# Side-chain swaps in a minibinder against archaeal HPr

The target is the phosphocarrier protein HPr from Archaea.

Target sequence: MERTVTVVPEDGLHARPAATFVDAASNFDAEITVEAVDGSRPPVAADSMLGVTGLGVHGGDEVTLTAEGPDAETALDALENVLSTPAGESDAA

Starting binder: NNLKSKLEKKEAIIEYILKMFRRALKLYPDSKEDFEIYAEVAFKELKMLAKKNGFSREEAKEIAKEVLKIVKKKYPGYPLKEIFDKVMNQ

This is the structural model for those sequences.
Amino acid sequence: MERTVTVVPEDGLHARPAATFVDAASNFDAEITVEAVDGSRPPVAADSMLGVTGLGVHGGDEVTLTAEGPDAETALDALENVLSTPAGESDAA
Amino acid sequence: NNLKSKLEKKEAIIEYILKMFRRALKLYPDSKEDFEIYAEVAFKELKMLAKKNGFSREEAKEIAKEVLKIVKKKYPGYPLKEIFDKVMNQ
Repeated sequence: MERTVTVVPEDGLHARPAATFVDAASNFDAEITVEAVDGSRPPVAADSMLGVTGLGVHGGDEVTLTAEGPDAETALDALENVLSTPAGESDAA
Repeated sequence: NNLKSKLEKKEAIIEYILKMFRRALKLYPDSKEDFEIYAEVAFKELKMLAKKNGFSREEAKEIAKEVLKIVKKKYPGYPLKEIFDKVMNQ
């Protein structure tokens, strides 16, 4: 199951937005990867802070989320919500 | 043997977490808060990796203490003991 999402937080997948994303991803049983749409780097585990912050993704960039497992759809919904929420306005989904 | 395998797993976890701290400083050299957020995640990932590799909660805390000893020396301006306590005593 796959979904392309625009990263809304101005800082992108760095610091607090990245920590929120990684924490949310770690709560699901699905195997989840994230990849920058510009294709410069391979997909990384969504629950890896090293991986996520290593993508070089900033506000306005797009990422592709891929999830496989029993809660894949719920996981993608939650992660899309995190990525689509401006910095400082994050409500957990 | 089992003892050798456990030592190798522990060293791999420590190496991975130390890499996280190096990356945090590279990414956030001018933001104490952002470094601290990354450091908190590092200890959370240590707990997950230890569990995945068959370590008990007590063993994970001992691995985290080894990491703390190293990073407190390398990054003295940060409240790393407080962050360690927050994550490892949950």

All structures and outcomes described here are computed predictions, not laboratory measurements.

## Y16F/I37A/E45S

Each mutant is compared with the parent, the best design so far, which at first is the starting binder. Binder Y16 hydrogen-bonds to target S48 and lies against L50, I37 rests on target R16, and E45 hydrogen-bonds to the target's M49 backbone.

Predicted affinity is far lower, with no reliable binding mode. Removing a hydroxyl and shortening the other side chains could each be costly, but the effects cannot be separated.

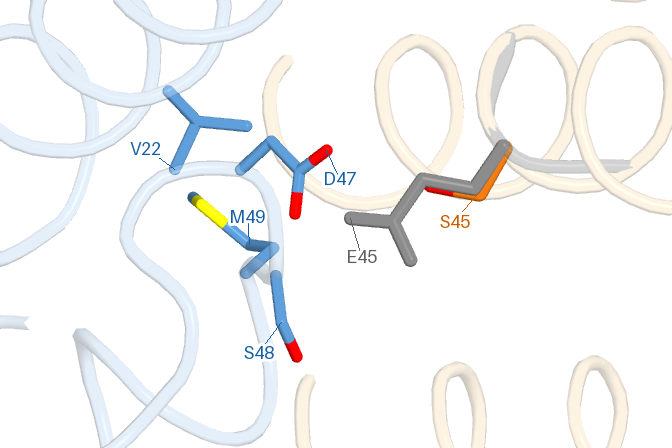
E45S, overlaid on the parent's pose near target D47, S48 and M49, with the old side chain gray, the new one orange and target residues blue. Dashes in these pictures mark polar contacts in a single prediction; the text follows the consensus of the predictions, so the two can differ.

## E33T/V41I/E45R

Binder E33 forms a salt bridge with target R16, V41 touches target A19 and M49, and E45 bonds to the M49 backbone.

The swaps are predicted to weaken binding greatly, and the model cannot place the binder with confidence. Lost acidic groups or crowding at position 41 may be responsible.

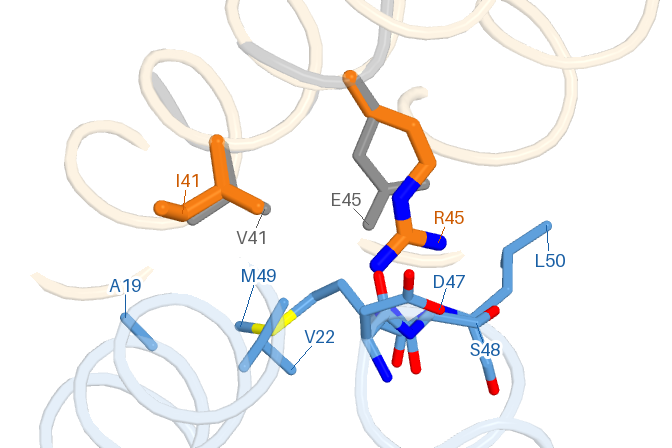
E45R and V41I, overlaid on the parent's pose near target A19, V22 and M49.

## M20L

M20, in the binder's first helix, sits against target M49 and L50.

Leucine is computed to be strongly unfavorable, leaving the docking uncertain. Both side chains are hydrophobic, so shape probably matters: flexible, unbranched methionine may fit where leucine cannot.

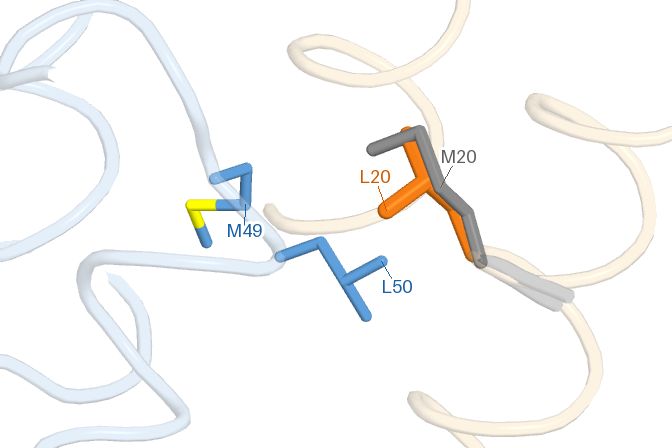
M20L beside target M49 and L50.

## Y16I

Binder Y16, also in the first helix, combines a hydrogen bond to target S48 with packing against L50.

With isoleucine, predicted affinity is much lower and no dependable complex emerges. The likely cost is the loss of tyrosine's reach, ring and hydroxyl.

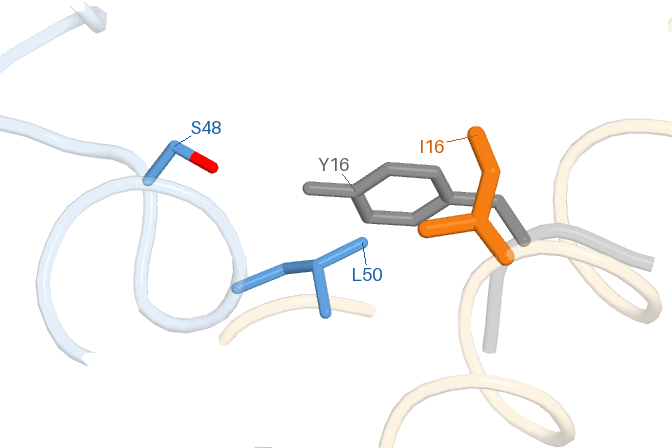
Y16I beside target S48 and L50.

## Y28D/I37F/V41A

Y28, in a binder loop, lies against target H14 and A15, hydrogen-bonding to H14 and the A15 backbone. On the second helix, I37 touches target R16, and V41 touches target A19 and M49.

This combination is predicted to weaken binding sharply, and its placement is unresolved. Aspartate is probably too short to replace tyrosine, though no swap is isolated here.

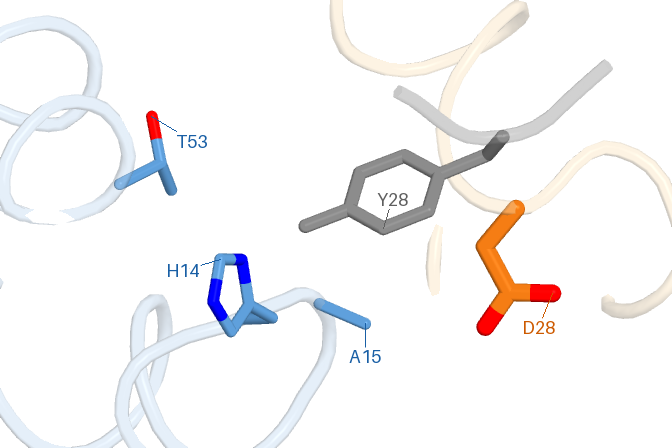
Y28D near target H14, A15 and T53.

## R23Q

R23, in the binder's first helix, leans on target L50.

Predicted affinity is higher, and this mutant becomes the parent. Q23 keeps the L50 contact. Elsewhere, binder D34 takes over from Y28 in hydrogen-bonding to target H14, and I37 gains contact with target A15. A shorter, neutral side chain may suit the nonpolar leucine better and let the binder settle differently.

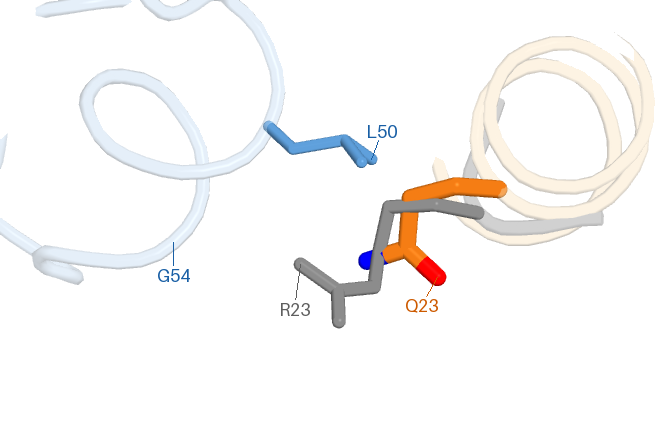
R23Q near target L50 and G54.

## E33Q/Y38R/V41L

All these positions lie in the binder's second helix. E33 pairs with target R16, Y38 lies against target M49 and T53 and hydrogen-bonds to T53, and V41 touches target A19 and M49.

The set is computed to be highly unfavorable, giving no trustworthy binding geometry. Neutralizing the salt bridge, placing a charge beside M49 and enlarging residue 41 are all plausible causes.

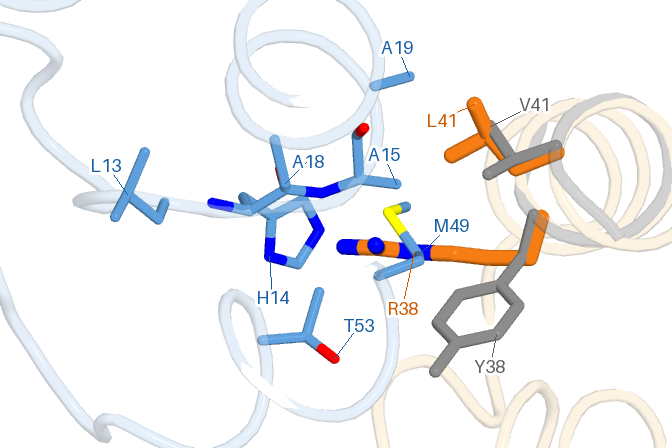
Y38R and V41L, overlaid on the parent's pose near target A15, A19, M49 and T53.

## Y28T

In the current parent, binder Y28 covers target H14 and A15 and hydrogen-bonds to the A15 backbone.

Threonine is predicted to weaken binding substantially. T28 makes no lasting contact with the target. Binder Y38 gives up its bond to target T53 and instead meets A15 and bonds to its backbone, while D34 loses its bond to target H14. Threonine's hydroxyl apparently cannot reach far enough, and Y38 seems not to make up the loss.

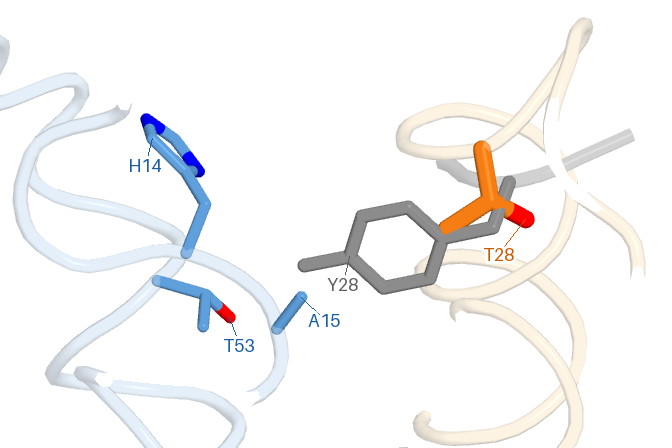
Y28T near target H14, A15 and T53.

## D34F

D34, in the binder's second helix, hydrogen-bonds to target H14 and touches A15.

Predicted affinity is far lower. F34 still touches A15 but cannot form the hydrogen bond. Binder Y28 bonds to H14 instead and loses both its packing and its backbone bond at A15. The bulky ring may displace the tyrosine as well as removing a polar partner.

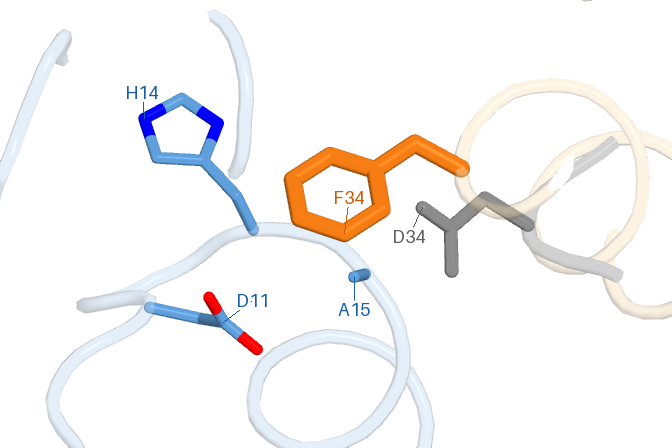
D34F near target D11, H14 and A15.

## D34G

This swap removes the binder side chain that bonds to target H14 and rests on A15.

The change is computed to be unfavorable, though less so than phenylalanine. G34 only grazes A15. The missing hydrogen bond probably contributes, and glycine may also loosen the helix.

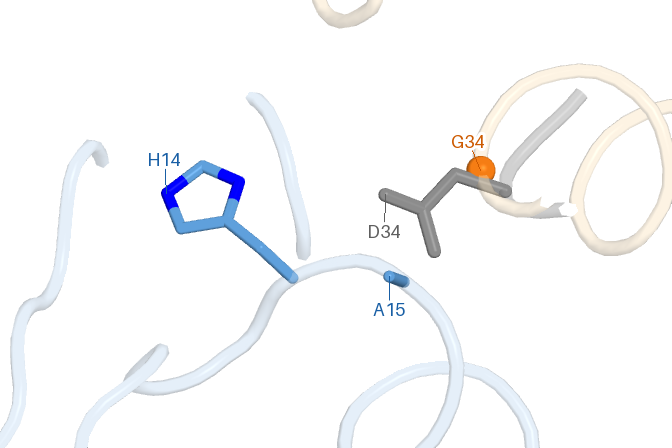
D34G beside target H14 and A15.

## D34A

Alanine, which favors helices, replaces the same binder aspartate next to target H14 and A15.

Here too, predicted affinity is lower. A34 makes little contact with A15, and binder Y28 gains a bond to H14 while losing its packing on A15. Helix flexibility alone is thus an unlikely explanation for the glycine result, since every replacement lacks aspartate's bond to H14.

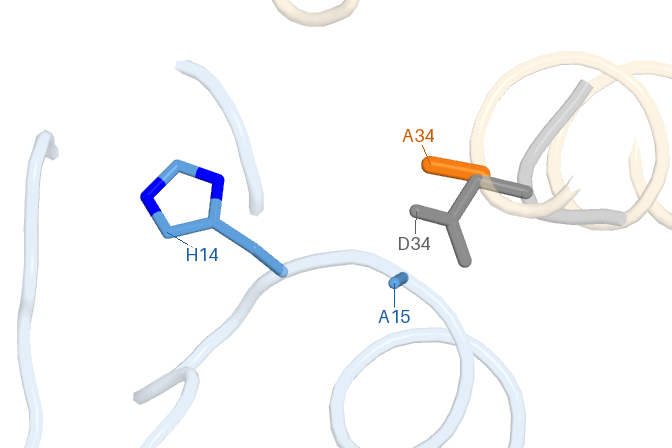
D34A beside target H14 and A15.

## K4M/V41A/M48R

Binder K4, in a loop, has no persistent target contact. In the second helix, V41 touches target A19 and M49, and M48 only brushes target D47.

Together the swaps are predicted to strengthen binding, and all are carried into the new parent. R48 lies against target S26 and hydrogen-bonds to the D47 backbone. A41 keeps M49 but loses A19, and M4 makes no regular contact. Arginine's long, hydrogen-donating side chain is a plausible source of the gain, but none of these swaps is tested alone.

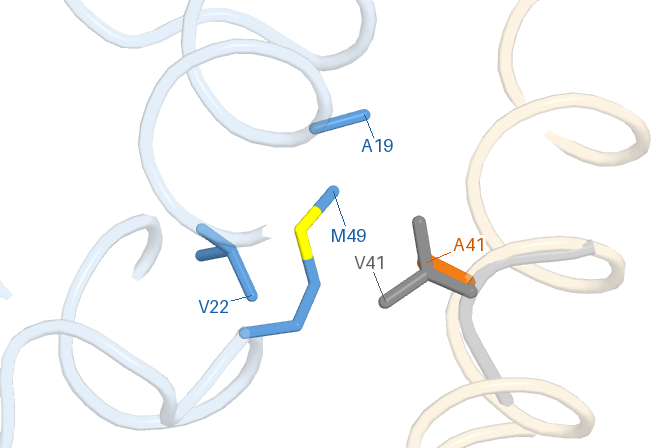
V41A near target A19, V22 and M49.

## M20W/Y28N/I37F

Binder M20 contacts target M49 and L50, Y28 engages target H14 and A15, and I37 spans target A15 and R16.

Predicted affinity is much lower, and the model finds no convincing way to dock the mutant. The new rings may crowd the interface, while asparagine probably lacks tyrosine's reach.

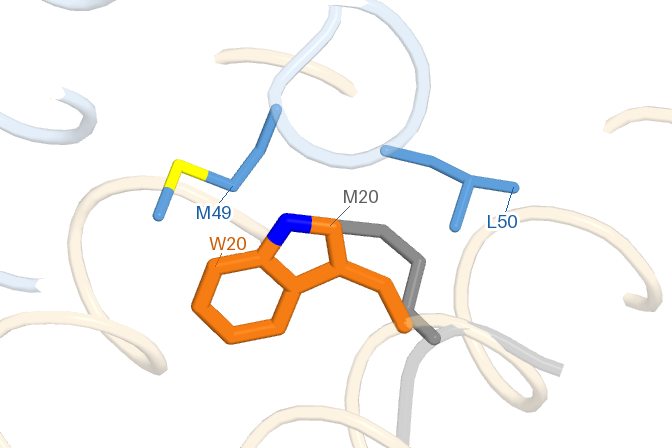
M20W beside target M49 and L50.

## R57K

R57 lies in the binder's third helix and has no sustained contact with the target.

Despite keeping the positive charge, the swap is computed to be unfavorable. K57 does not engage the target either, so the contacts offer no explanation.

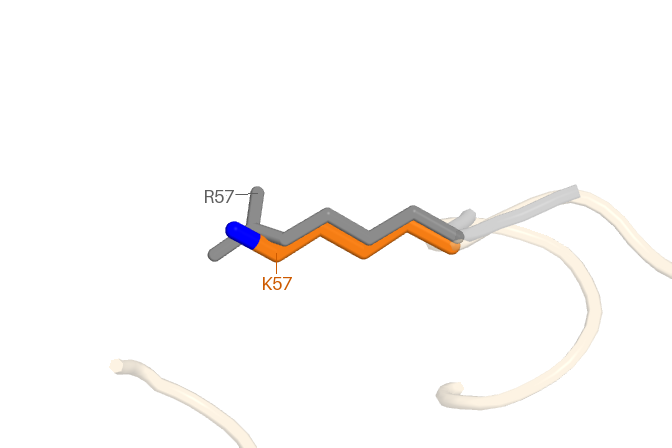
R57K, with no target residue close enough to be drawn.

## Y28F

This swap removes only the hydroxyl of binder Y28, which lies against target H14 and A15 and bonds to the A15 backbone.

It is predicted to weaken binding greatly. F28 retains the packing but not the hydrogen bond, and binder M20 loses contact with target L50. Taken with Y28T, this suggests that the position needs a hydroxyl held at the end of a ring.

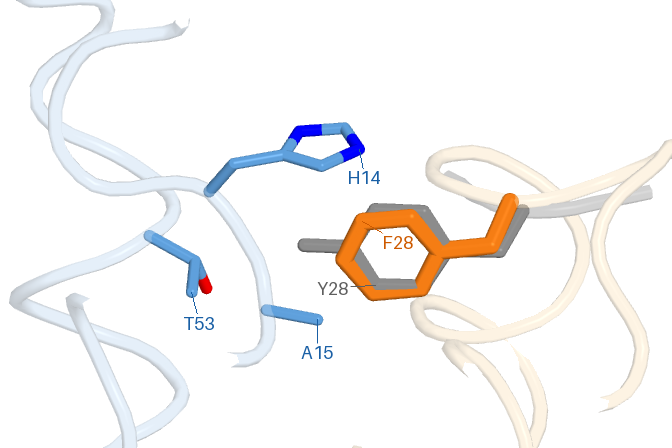
Y28F near target H14, A15 and T53.

## Y28H/D34L/E45Y

Binder Y28 and D34 hydrogen-bond to the target's A15 backbone and H14, respectively, while E45 bonds to its M49 backbone.

The combination is computed to be strongly unfavorable, with no well-defined bound arrangement. This agrees with the single swaps at 28 and 34, and leaves the effect of E45Y unknown.

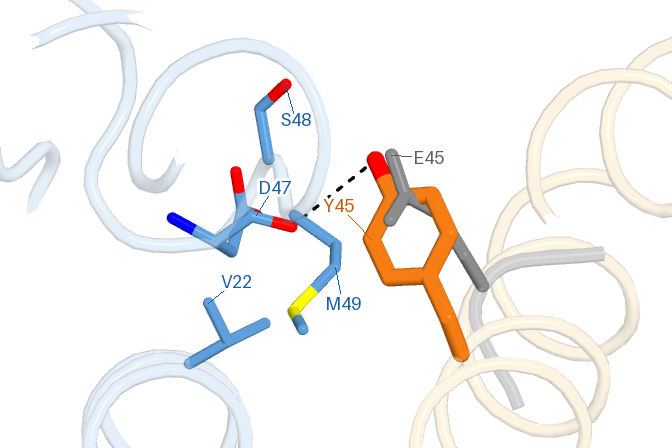
E45Y near target V22, D47, S48 and M49.

## What the predictions favor against HPr

The best design is the starting binder with K4M/R23Q/V41A/M48R. Its interface is modelled with confidence, and its predicted affinity is far higher than at the start.

Final binder: NNLMSKLEKKEAIIEYILKMFRQALKLYPDSKEDFEIYAEAAFKELKRLAKKNGFSREEAKEIAKEVLKIVKKKYPGYPLKEIFDKVMNQ

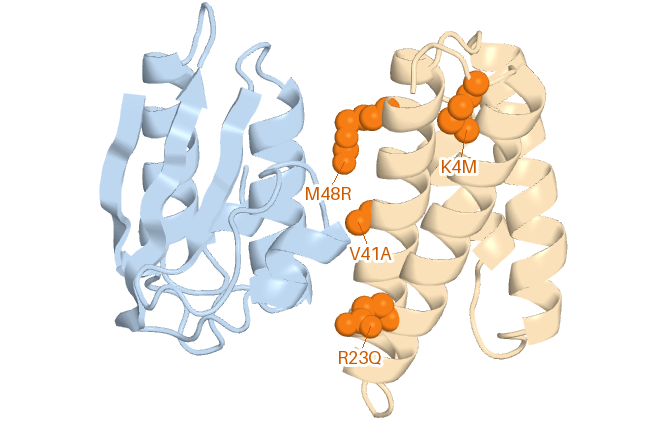
The final complex, with the target pale blue, the binder pale orange and side chains that differ from the start as orange spheres.

At target H14 and A15, the predictions favor binder Y28, with both ring and hydroxyl, and the small hydrogen-bond acceptor D34. Around target S48, M49 and L50, they favor tyrosine at binder position 16, flexible methionine at 20 and glutamine over arginine at 23.

Other preferences are less certain because they come from combined swaps. These are the acidic E33 and aliphatic I37 at target R16, Y38 at target M49 and T53, and E45 at the M49 backbone. The same holds for a small residue at binder position 41 and an arginine at 48 that reaches target S26 and D47. Binder K19 also touches target L50 but is untested.

The predictions argue against removing the hydrogen-bonding groups at binder positions 28 and 34, or placing branched aliphatic residues at 16 and 20. Chemical similarity is no safeguard, as M20L, Y28F and even the off-interface R57K all lower predicted affinity.